The surface this binder covered on acylphosphatase ran from one face of a helix across the neighbouring strands. It mixed small hydrophobic side chains, mostly valines, with acidic residues, arginines and a histidine. The binder was a nanobody, and its residues are numbered sequentially along the chain, not by an antibody scheme.

Target sequence: MSEQTEDRRRAHVFVTGRVQGVFFRATTRDRAEAVGVDGWVRNLEDGRVEAVFEGTDEQVTEMVEFCHEGSPAASVEAVEVEREPPEGLSGFDVRR

Starting nanobody: EVQLVESGGGLVQAGGSLRLSCVASGITLSTKYTAWYRQPPGNERDWVATIIDDWTLYADSVKGRFTVSRDNAKNTLYLQMNSLEPEDTATYYCWDFKNKIWGQGTLVTVSS

In silico complex, binder last:
Amino acid sequence: MSEQTEDRRRAHVFVTGRVQGVFFRATTRDRAEAVGVDGWVRNLEDGRVEAVFEGTDEQVTEMVEFCHEGSPAASVEAVEVEREPPEGLSGFDVRR
Amino acid sequence: EVQLVESGGGLVQAGGSLRLSCVASGITLSTKYTAWYRQPPGNERDWVATIIDDWTLYADSVKGRFTVSRDNAKNTLYLQMNSLEPEDTATYYCWDFKNKIWGQGTLVTVSS
């Protein structure tokens, strides 16, 4: 394993809007796999979507940009982002 | 009595620069998350840039041309826009995470 990528970032994201029941989580996973970012996504009981993205600055930024767009049927009002220390996640999961 | 007020928009030729300001009143701007969005005519609102403490994030379409910054003493968020293109034409809004409020917007028109 190469140790050359020391710029690993972790963004903890909350998405507000009409974002549940519109394939948001599945679309997020598909995009995360294409970008190569690790993390997870889930629906919150209050109607928001919560996600974590871990990867390079570029990978995380691309996923944050995706969250503002969302799935085709979604209507995103806002994306809240918090910075966290990386945990070393591997793969991208859809959680409940 | 919480408000965000954007200013600094206007008409500018392609290749030009503008600096937008977002001044908060009735609150202190969040140091955790504040952001700029834009709404092109006839389109939905797009994310432009976010600042979280010292971490800045940019949409690919503006990366390298726009710079977001914050002046805590003036309770003001800034967006420095350089090398403007006609595609940057939009109403620009600021967003405050803590209070979950939008500003009223400032129009930027970039002519060729």
């Amino acid at each position: 394993m190469s140790e050359q990528t020391e710029d690993r970032r972790r963004a903890h994201v909350f998405v507000t809007g009409r974002v549940q029941g519109v394939f948001f989580r599945a679309t997020t996973r598909d995009r995360a796999e294409a970008v190569g970012v690790d993390g997870w996504v889930r629906n919150l009981e209050d109607g928001r979507v919560e996600a974590v993205f871990e990867g390079t600055d570029e990978q995380v930024t691309e996923m944050v940009e995706f969250c503002h767009e969302g799935s085709p049927a979604a209507s995103v009002e806002a994306v809240e982002v918090e910075r966290e220390p990386p945990e070393g996640l591997s793969g991208f999961d859809v959680r409940r | 009595e919480v408000q965000l007020v954007e200013s600094g928009g206007g008409l500018v030729q392609a290749g030009g620069s503008l600096r937008l300001s977002c001044v908060a009143s009735g609150i202190t701007l969040s140091t955790k998350y504040t952001a700029w969005y834009r709404q092109p005519p006839g389109n939905e609102r797009d994310w432009v840039a976010t600042i979280i403490d010292d971490w800045t994030l940019y949409a690919d379409s503006v990366k390298g041309r726009f710079t977001v910054s914050r002046d805590n003493a003036k309770n003001t968020l800034y967006l420095q826009m350089n090398s403007l293109e006609p595609e940057d034409t939009a109403t620009y809004y600021c967003w405050d995470f803590k209070n979950k409020i939008w500003g009223q917007g400032t129009l930027v028109t970039v002519s060729s």

Each step altered the incumbent, the best design so far, and was judged against it. All structures and effects came from comparing computed models, and none was measured.

At the outset, the binder's CDR2 lay against target V81 and R83, with W55 reaching toward R9, A11 and V60. CDR1 and CDR3 met the target strand from A78 to V81, while framework residues Y37 and W47 rested on the helix near target H68.

The first step was Y33W/I52Y/L57A. Y33, in CDR1, had packed on target V79, E80 and V81 and hydrogen bonded to the V79 backbone. In CDR2, I52 had touched target V81, and L57 had grazed T61 and V81. The combination was predicted to impair binding. It yielded no reliable pose, and the loss could not be assigned to any one substitution.

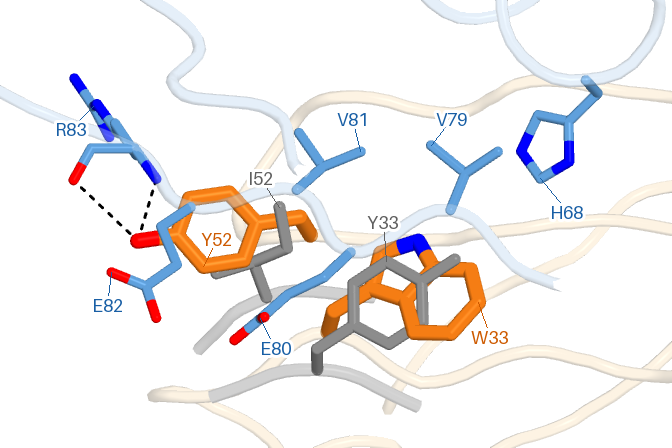
Y33W and I52Y near target V79, E80 and V81, with old side chains in gray, new ones in orange and target residues in blue. Here and below, any dashes link polar atoms that lie close in one sampled model; a bond that most other predictions lack is treated as absent in the text.

Step two, W55Y, changed the CDR2 tryptophan that lay across target R9, A11, V60 and R83. Predicted affinity fell, and the model could no longer place the binder with confidence. Tyrosine is aromatic too, but its single ring may have been too small to cover this patch of hydrophobic groups and arginine stems.

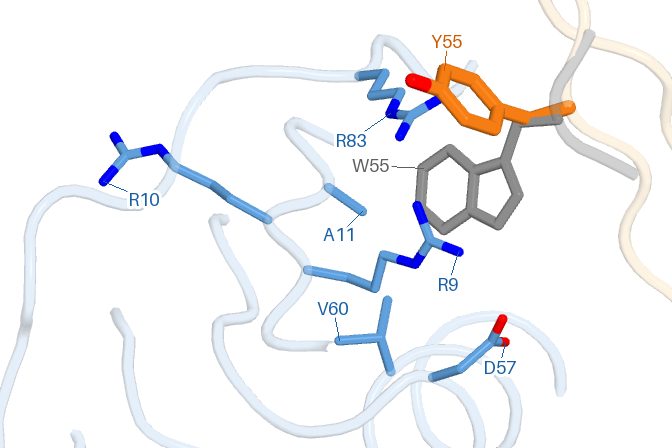
W55Y laid onto the earlier pose, beside target R9, A11, V60 and R83.

L57Y came next, at the leucine that only brushed target T61 and V81. The result was a predicted loss, with no dependable pose. A broad, rigid ring may have fitted poorly beside the helix.

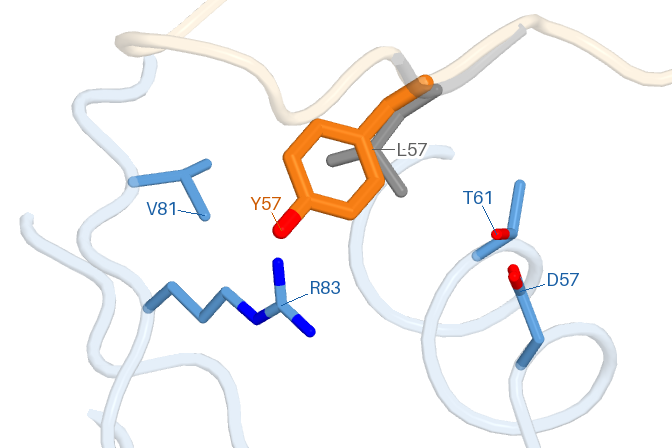
L57Y laid onto the earlier pose, near target T61 and V81.

Step four, L57K/F97V/K100Q, paired that lightly engaged position with two in CDR3. F97 had packed on target E80, and K100 had sat near the like charge of target R48. The trio was expected to reduce affinity. With the binding mode uncertain, any benefit from removing that repulsion could not be separated from the other changes.

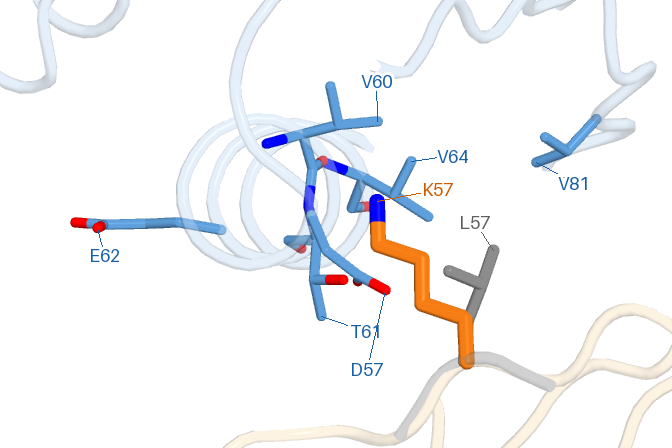
L57K laid onto the earlier pose, near target T61, V64 and V81.

In step five, K32D reversed the charge of a CDR1 residue that had no stable contact with the target. Predicted affinity stayed about level. The aspartate found no partner either, but the pose shifted. Binder W55 left target R9, met V64 and V81, and hydrogen bonded to T61. Binder D54 lost its salt bridge to target R83, and binder D60 its backbone hydrogen bond to target E65. These gains and losses may have cancelled.

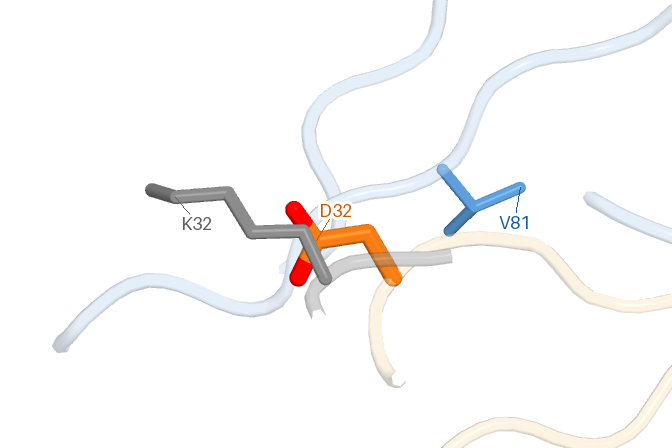
K32D, shown with target V81.

Step six tried I52L, rearranging the branches of a side chain that rested on target V81. There was no clear predicted gain or loss. Leucine kept V81 and also reached target E82, while binder W55 again traded target R9 for T61 and V81. Either isomer seemed able to cover the valine.

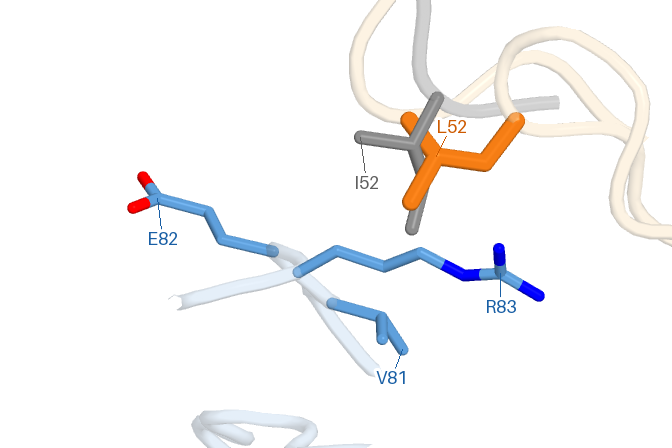
I52L beside target V81, E82 and R83.

Step seven made Y33W alone, replacing the tyrosine that spanned target V79 to V81 and bonded to the V79 backbone. The predicted effect was negligible. Tryptophan kept E80 and V81 but gave up V79, and among other small changes, binder K63 gained a salt bridge to target E65. The tyrosine's hydrogen bond appeared dispensable, and Y33W by itself did not account for the first step's loss.

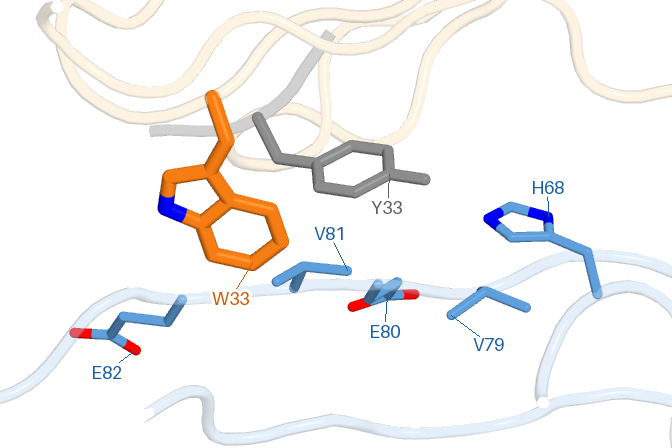
Y33W beside target V79, E80 and V81.

F97H, the eighth step, put a smaller, more polar ring in place of the phenylalanine lying on target E80. It was predicted to impair binding. No convincing pose emerged, so there were no contacts to explain why.

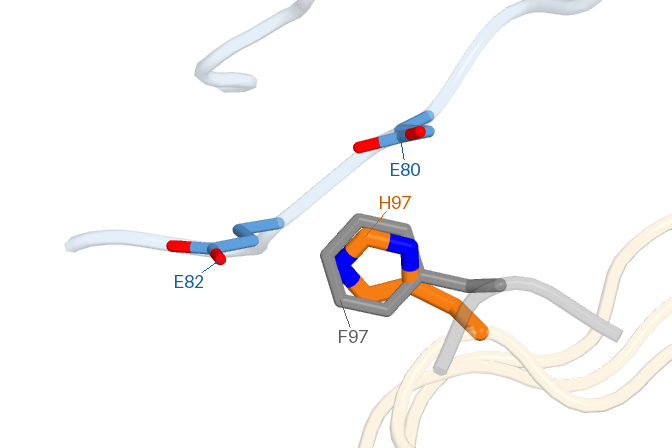
F97H near target E80 and E82.

Step nine was L57M, again at the leucine with only a glancing hold on target T61 and V81. Predicted affinity rose, and this variant became the incumbent. Methionine packed against T61 and V64, one turn apart on the target helix. Its slender, flexible, uncharged chain probably settled onto a surface that branched leucine and bulky tyrosine fitted less well.

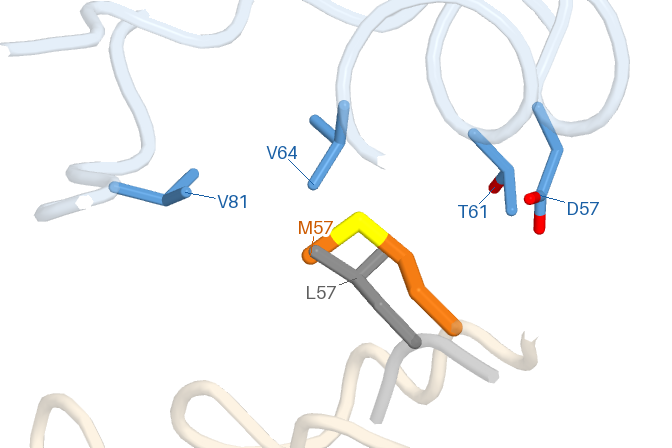
L57M beside target T61, V64 and V81.

In step ten, Y33G removed the side chain of a tyrosine that, in the new incumbent, packed only on target V81. The substitution brought a predicted gain and was carried forward with M57. Glycine made no lasting contact, but binder F97 now reached target V81 as well as E80. Removing the ring may have made room for CDR3, something that tryptophan at this position would not have done.

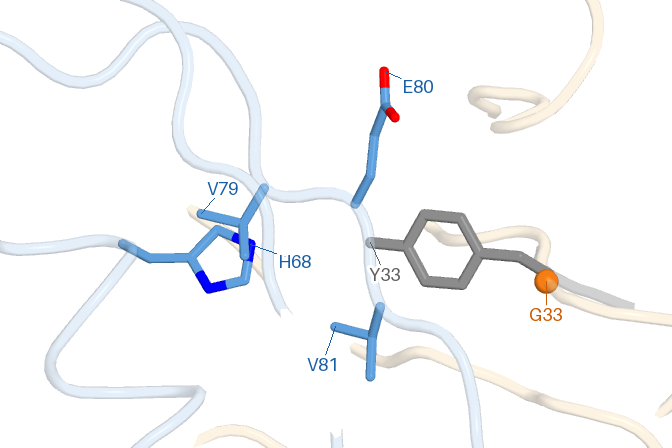
Y33G near target V79, E80 and V81.

Step eleven, F97Y, added a hydroxyl to the ring that now covered target E80 and V81. Predicted binding was essentially unchanged. Tyrosine held both contacts, while binder M57 lost touch with target V64. The hydroxyl found no hydrogen-bond partner on the target and apparently added little.

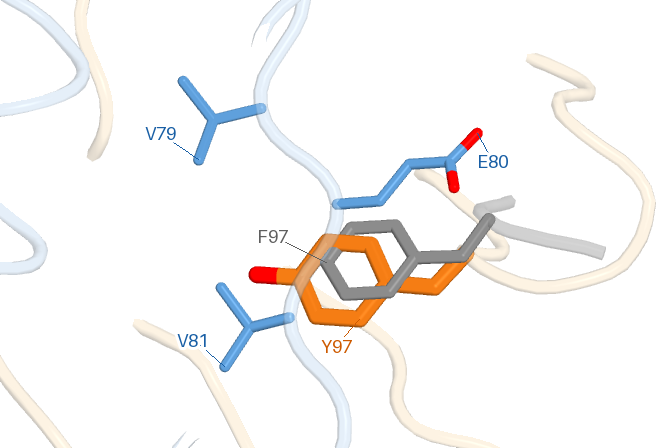
F97Y beside target V79, E80 and V81.

Step twelve repeated I52L in the current background, where isoleucine still sat on target V81. Once more, predicted affinity held steady. Leucine made the same contact, again suggesting that the two shapes were interchangeable here.

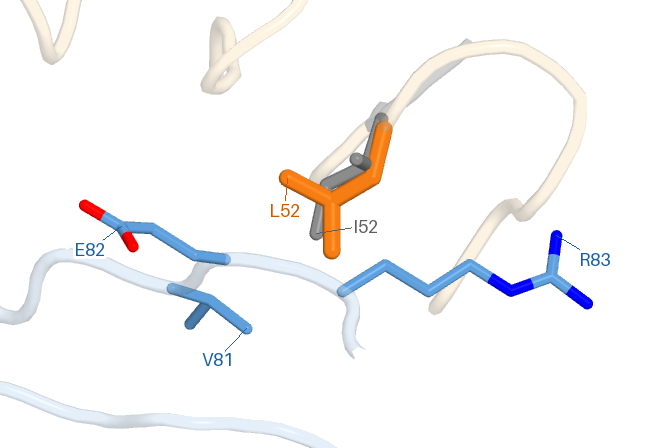
I52L with target V81, E82 and R83.

Step thirteen combined K32S/I52V/F97Y. K32 had been just within reach of target V81, I52 had packed on it, and F97 had covered both E80 and V81. Together the substitutions were expected to reduce affinity. Serine had no stable contact, valine stayed on V81, and tyrosine kept its packing and added a hydrogen bond to the V81 backbone. F97Y alone had been neutral, so suspicion fell on the two shortened side chains or on the combination, though the contacts did not settle it.

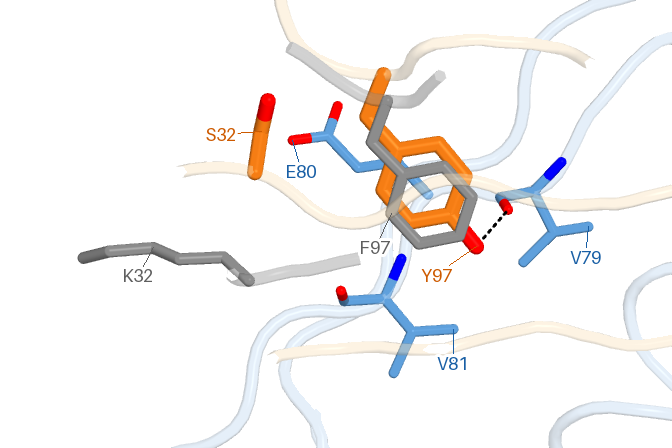
F97Y and K32S near target V79, E80 and V81.

K100Y followed in step fourteen. The lysine still lay near target R48, but in this incumbent it also formed a salt bridge with target E80. Predicted affinity dropped. Tyrosine offered E80 a hydrogen bond instead, and binder W47 lost its contact with target V64. The charge pair was probably worth more than relief from the nearby arginine.

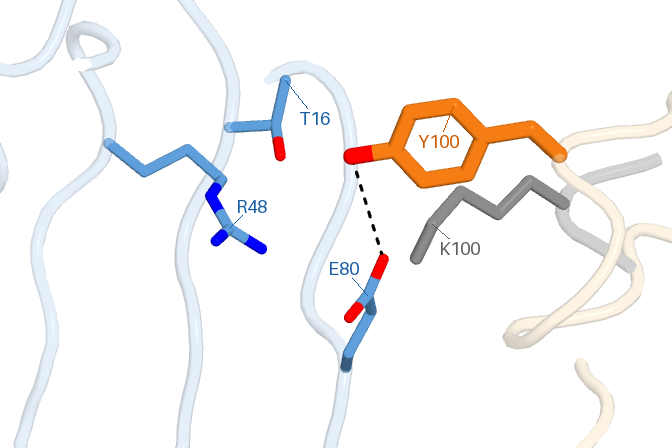
K100Y among target T16, R48 and E80.

In step fifteen, F97Q exchanged the ring on target E80 and V81 for a flexible amide. The substitution was predicted to improve binding, and it joined G33 and M57 in the incumbent. Glutamine preserved both contacts and hydrogen bonded to the V81 backbone, a natural partner for an amide along an exposed strand.

The rest of the interface adjusted too. Binder E44 gained a hydrogen bond to target S75, and W55 bonded to target T61 and touched V64. Meanwhile binder Y37 let go of target H68, and W47 of target V64. The gain could therefore have had several sources.

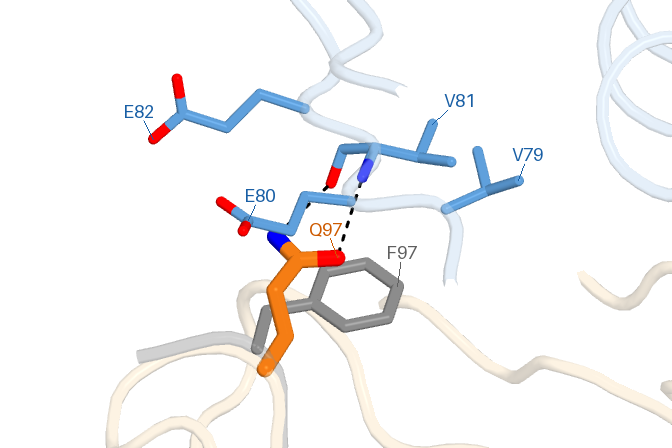
F97Q alongside the target strand from V79 to E82.

Step sixteen, Q97M, replaced the glutamine that packed on target E80 and V81 and bonded to the V81 backbone. The predicted outcome was a tie, so glutamine stayed. Methionine kept the packing without the hydrogen bond, and the surrounding adjustments of the previous step reversed. A fairly long, unbranched side chain may thus have mattered more than the bond itself.

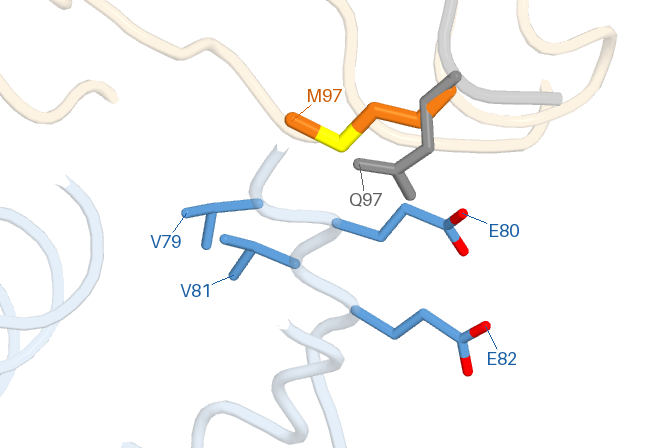
Q97M alongside target V79, E80, V81 and E82.

Step seventeen was D54L/Y58K/Q97S. In CDR2, D54 had formed a salt bridge with target R83, and Y58 a backbone hydrogen bond with target E65. Q97 had its packing on target E80 and V81 and its bond to the V81 backbone. The predicted loss was large. Lysine preserved the backbone bond to E65, but leucine made no steady contact, and serine touched only E80. Weakening the hold on R83 and V81 at once was a plausible cause, although no substitution was tested separately.

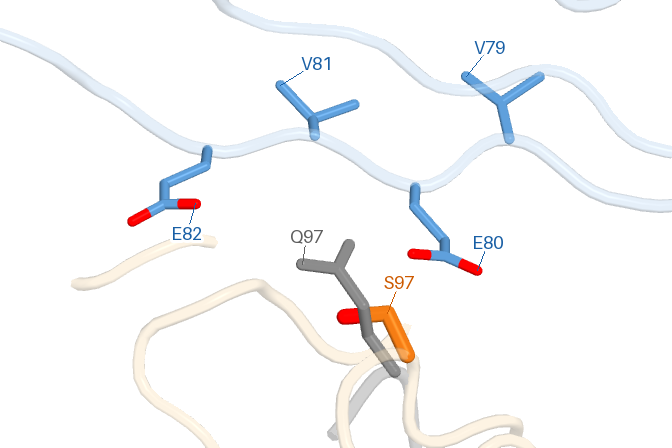
Q97S near target E80 and V81.

Step eighteen made T28S/K32G/D54P. T28, in CDR1, had no regular partner on the target. K32 had by now formed a salt bridge with target E82, and D54 had its own with target R83. Predicted affinity rose, and all three substitutions were kept.

Neither S28 nor G32 held a contact, and both salt bridges were gone. However, proline packed on target R83, and the backbone of binder D53 hydrogen bonded to that same residue. W55 regained target R9 and moved its hydrogen bond from target T61 to D57, while leaving V64. Binder D60 also no longer sat near the like charge of target E65. Proline may have shaped the loop to suit R83, or glycine may have eased the fit, but the credit belonged to the three substitutions as a set.

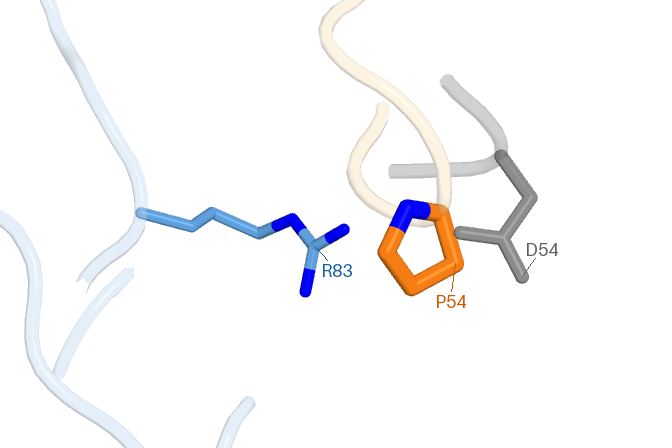
D54P beside target R83.

That variant was the best overall. It carried T28S/K32G/Y33G/D54P/L57M/F97Q, had a confidently modelled interface, and was predicted to bind far better than the starting nanobody.

Final nanobody: EVQLVESGGGLVQAGGSLRLSCVASGISLSTGGTAWYRQPPGNERDWVATIIDPWTMYADSVKGRFTVSRDNAKNTLYLQMNSLEPEDTATYYCWDQKNKIWGQGTLVTVSS

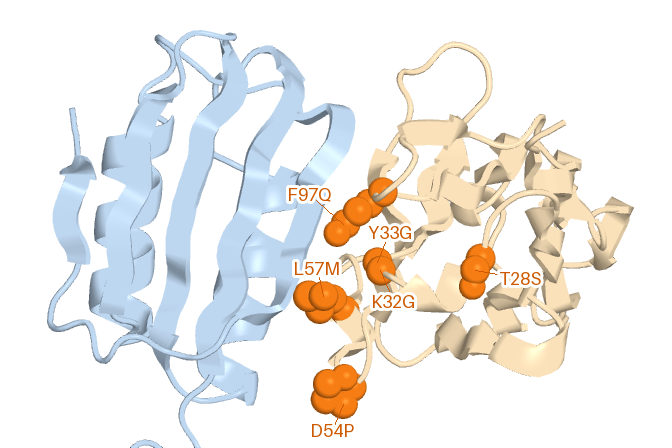
The final complex, with the target in pale blue, the binder in pale orange and the side chains that differ from the start as orange spheres.

On this target, the predictions favored a binder that covered the strand from A78 to R83 and fitted closely against the adjacent helix. CDR2 carried much of that interface. It needed tryptophan at 55, spread over target R9, A11, V60, T61 and R83, and did best with methionine at 57, against target T61, V64 and E65. Isoleucine or leucine at 52 served to cover target V81. Target R83 did not require an acidic partner, since the best design held it with P54 and the backbone of D53.

In CDR3, the models preferred glutamine or methionine at 97, lying along target E80 and V81, and lysine at 100 to pair with E80. CDR1 did well with little bulk, particularly glycine at 33. Binder W95 on target A78 to E80, W47 on target E65 and H68, and the polar contacts of E44, Y58 and K63 completed the interface, though none of these was varied alone.

The substitutions to avoid, by these predictions, were tyrosine at 55, 57 or 100 and histidine at 97. Combinations that shortened position 97 to valine or serine also fared poorly. Added hydrogen bonds and salt bridges were an unreliable guide on their own, and the favored designs appeared to owe more to side chains whose shape suited the strand and helix.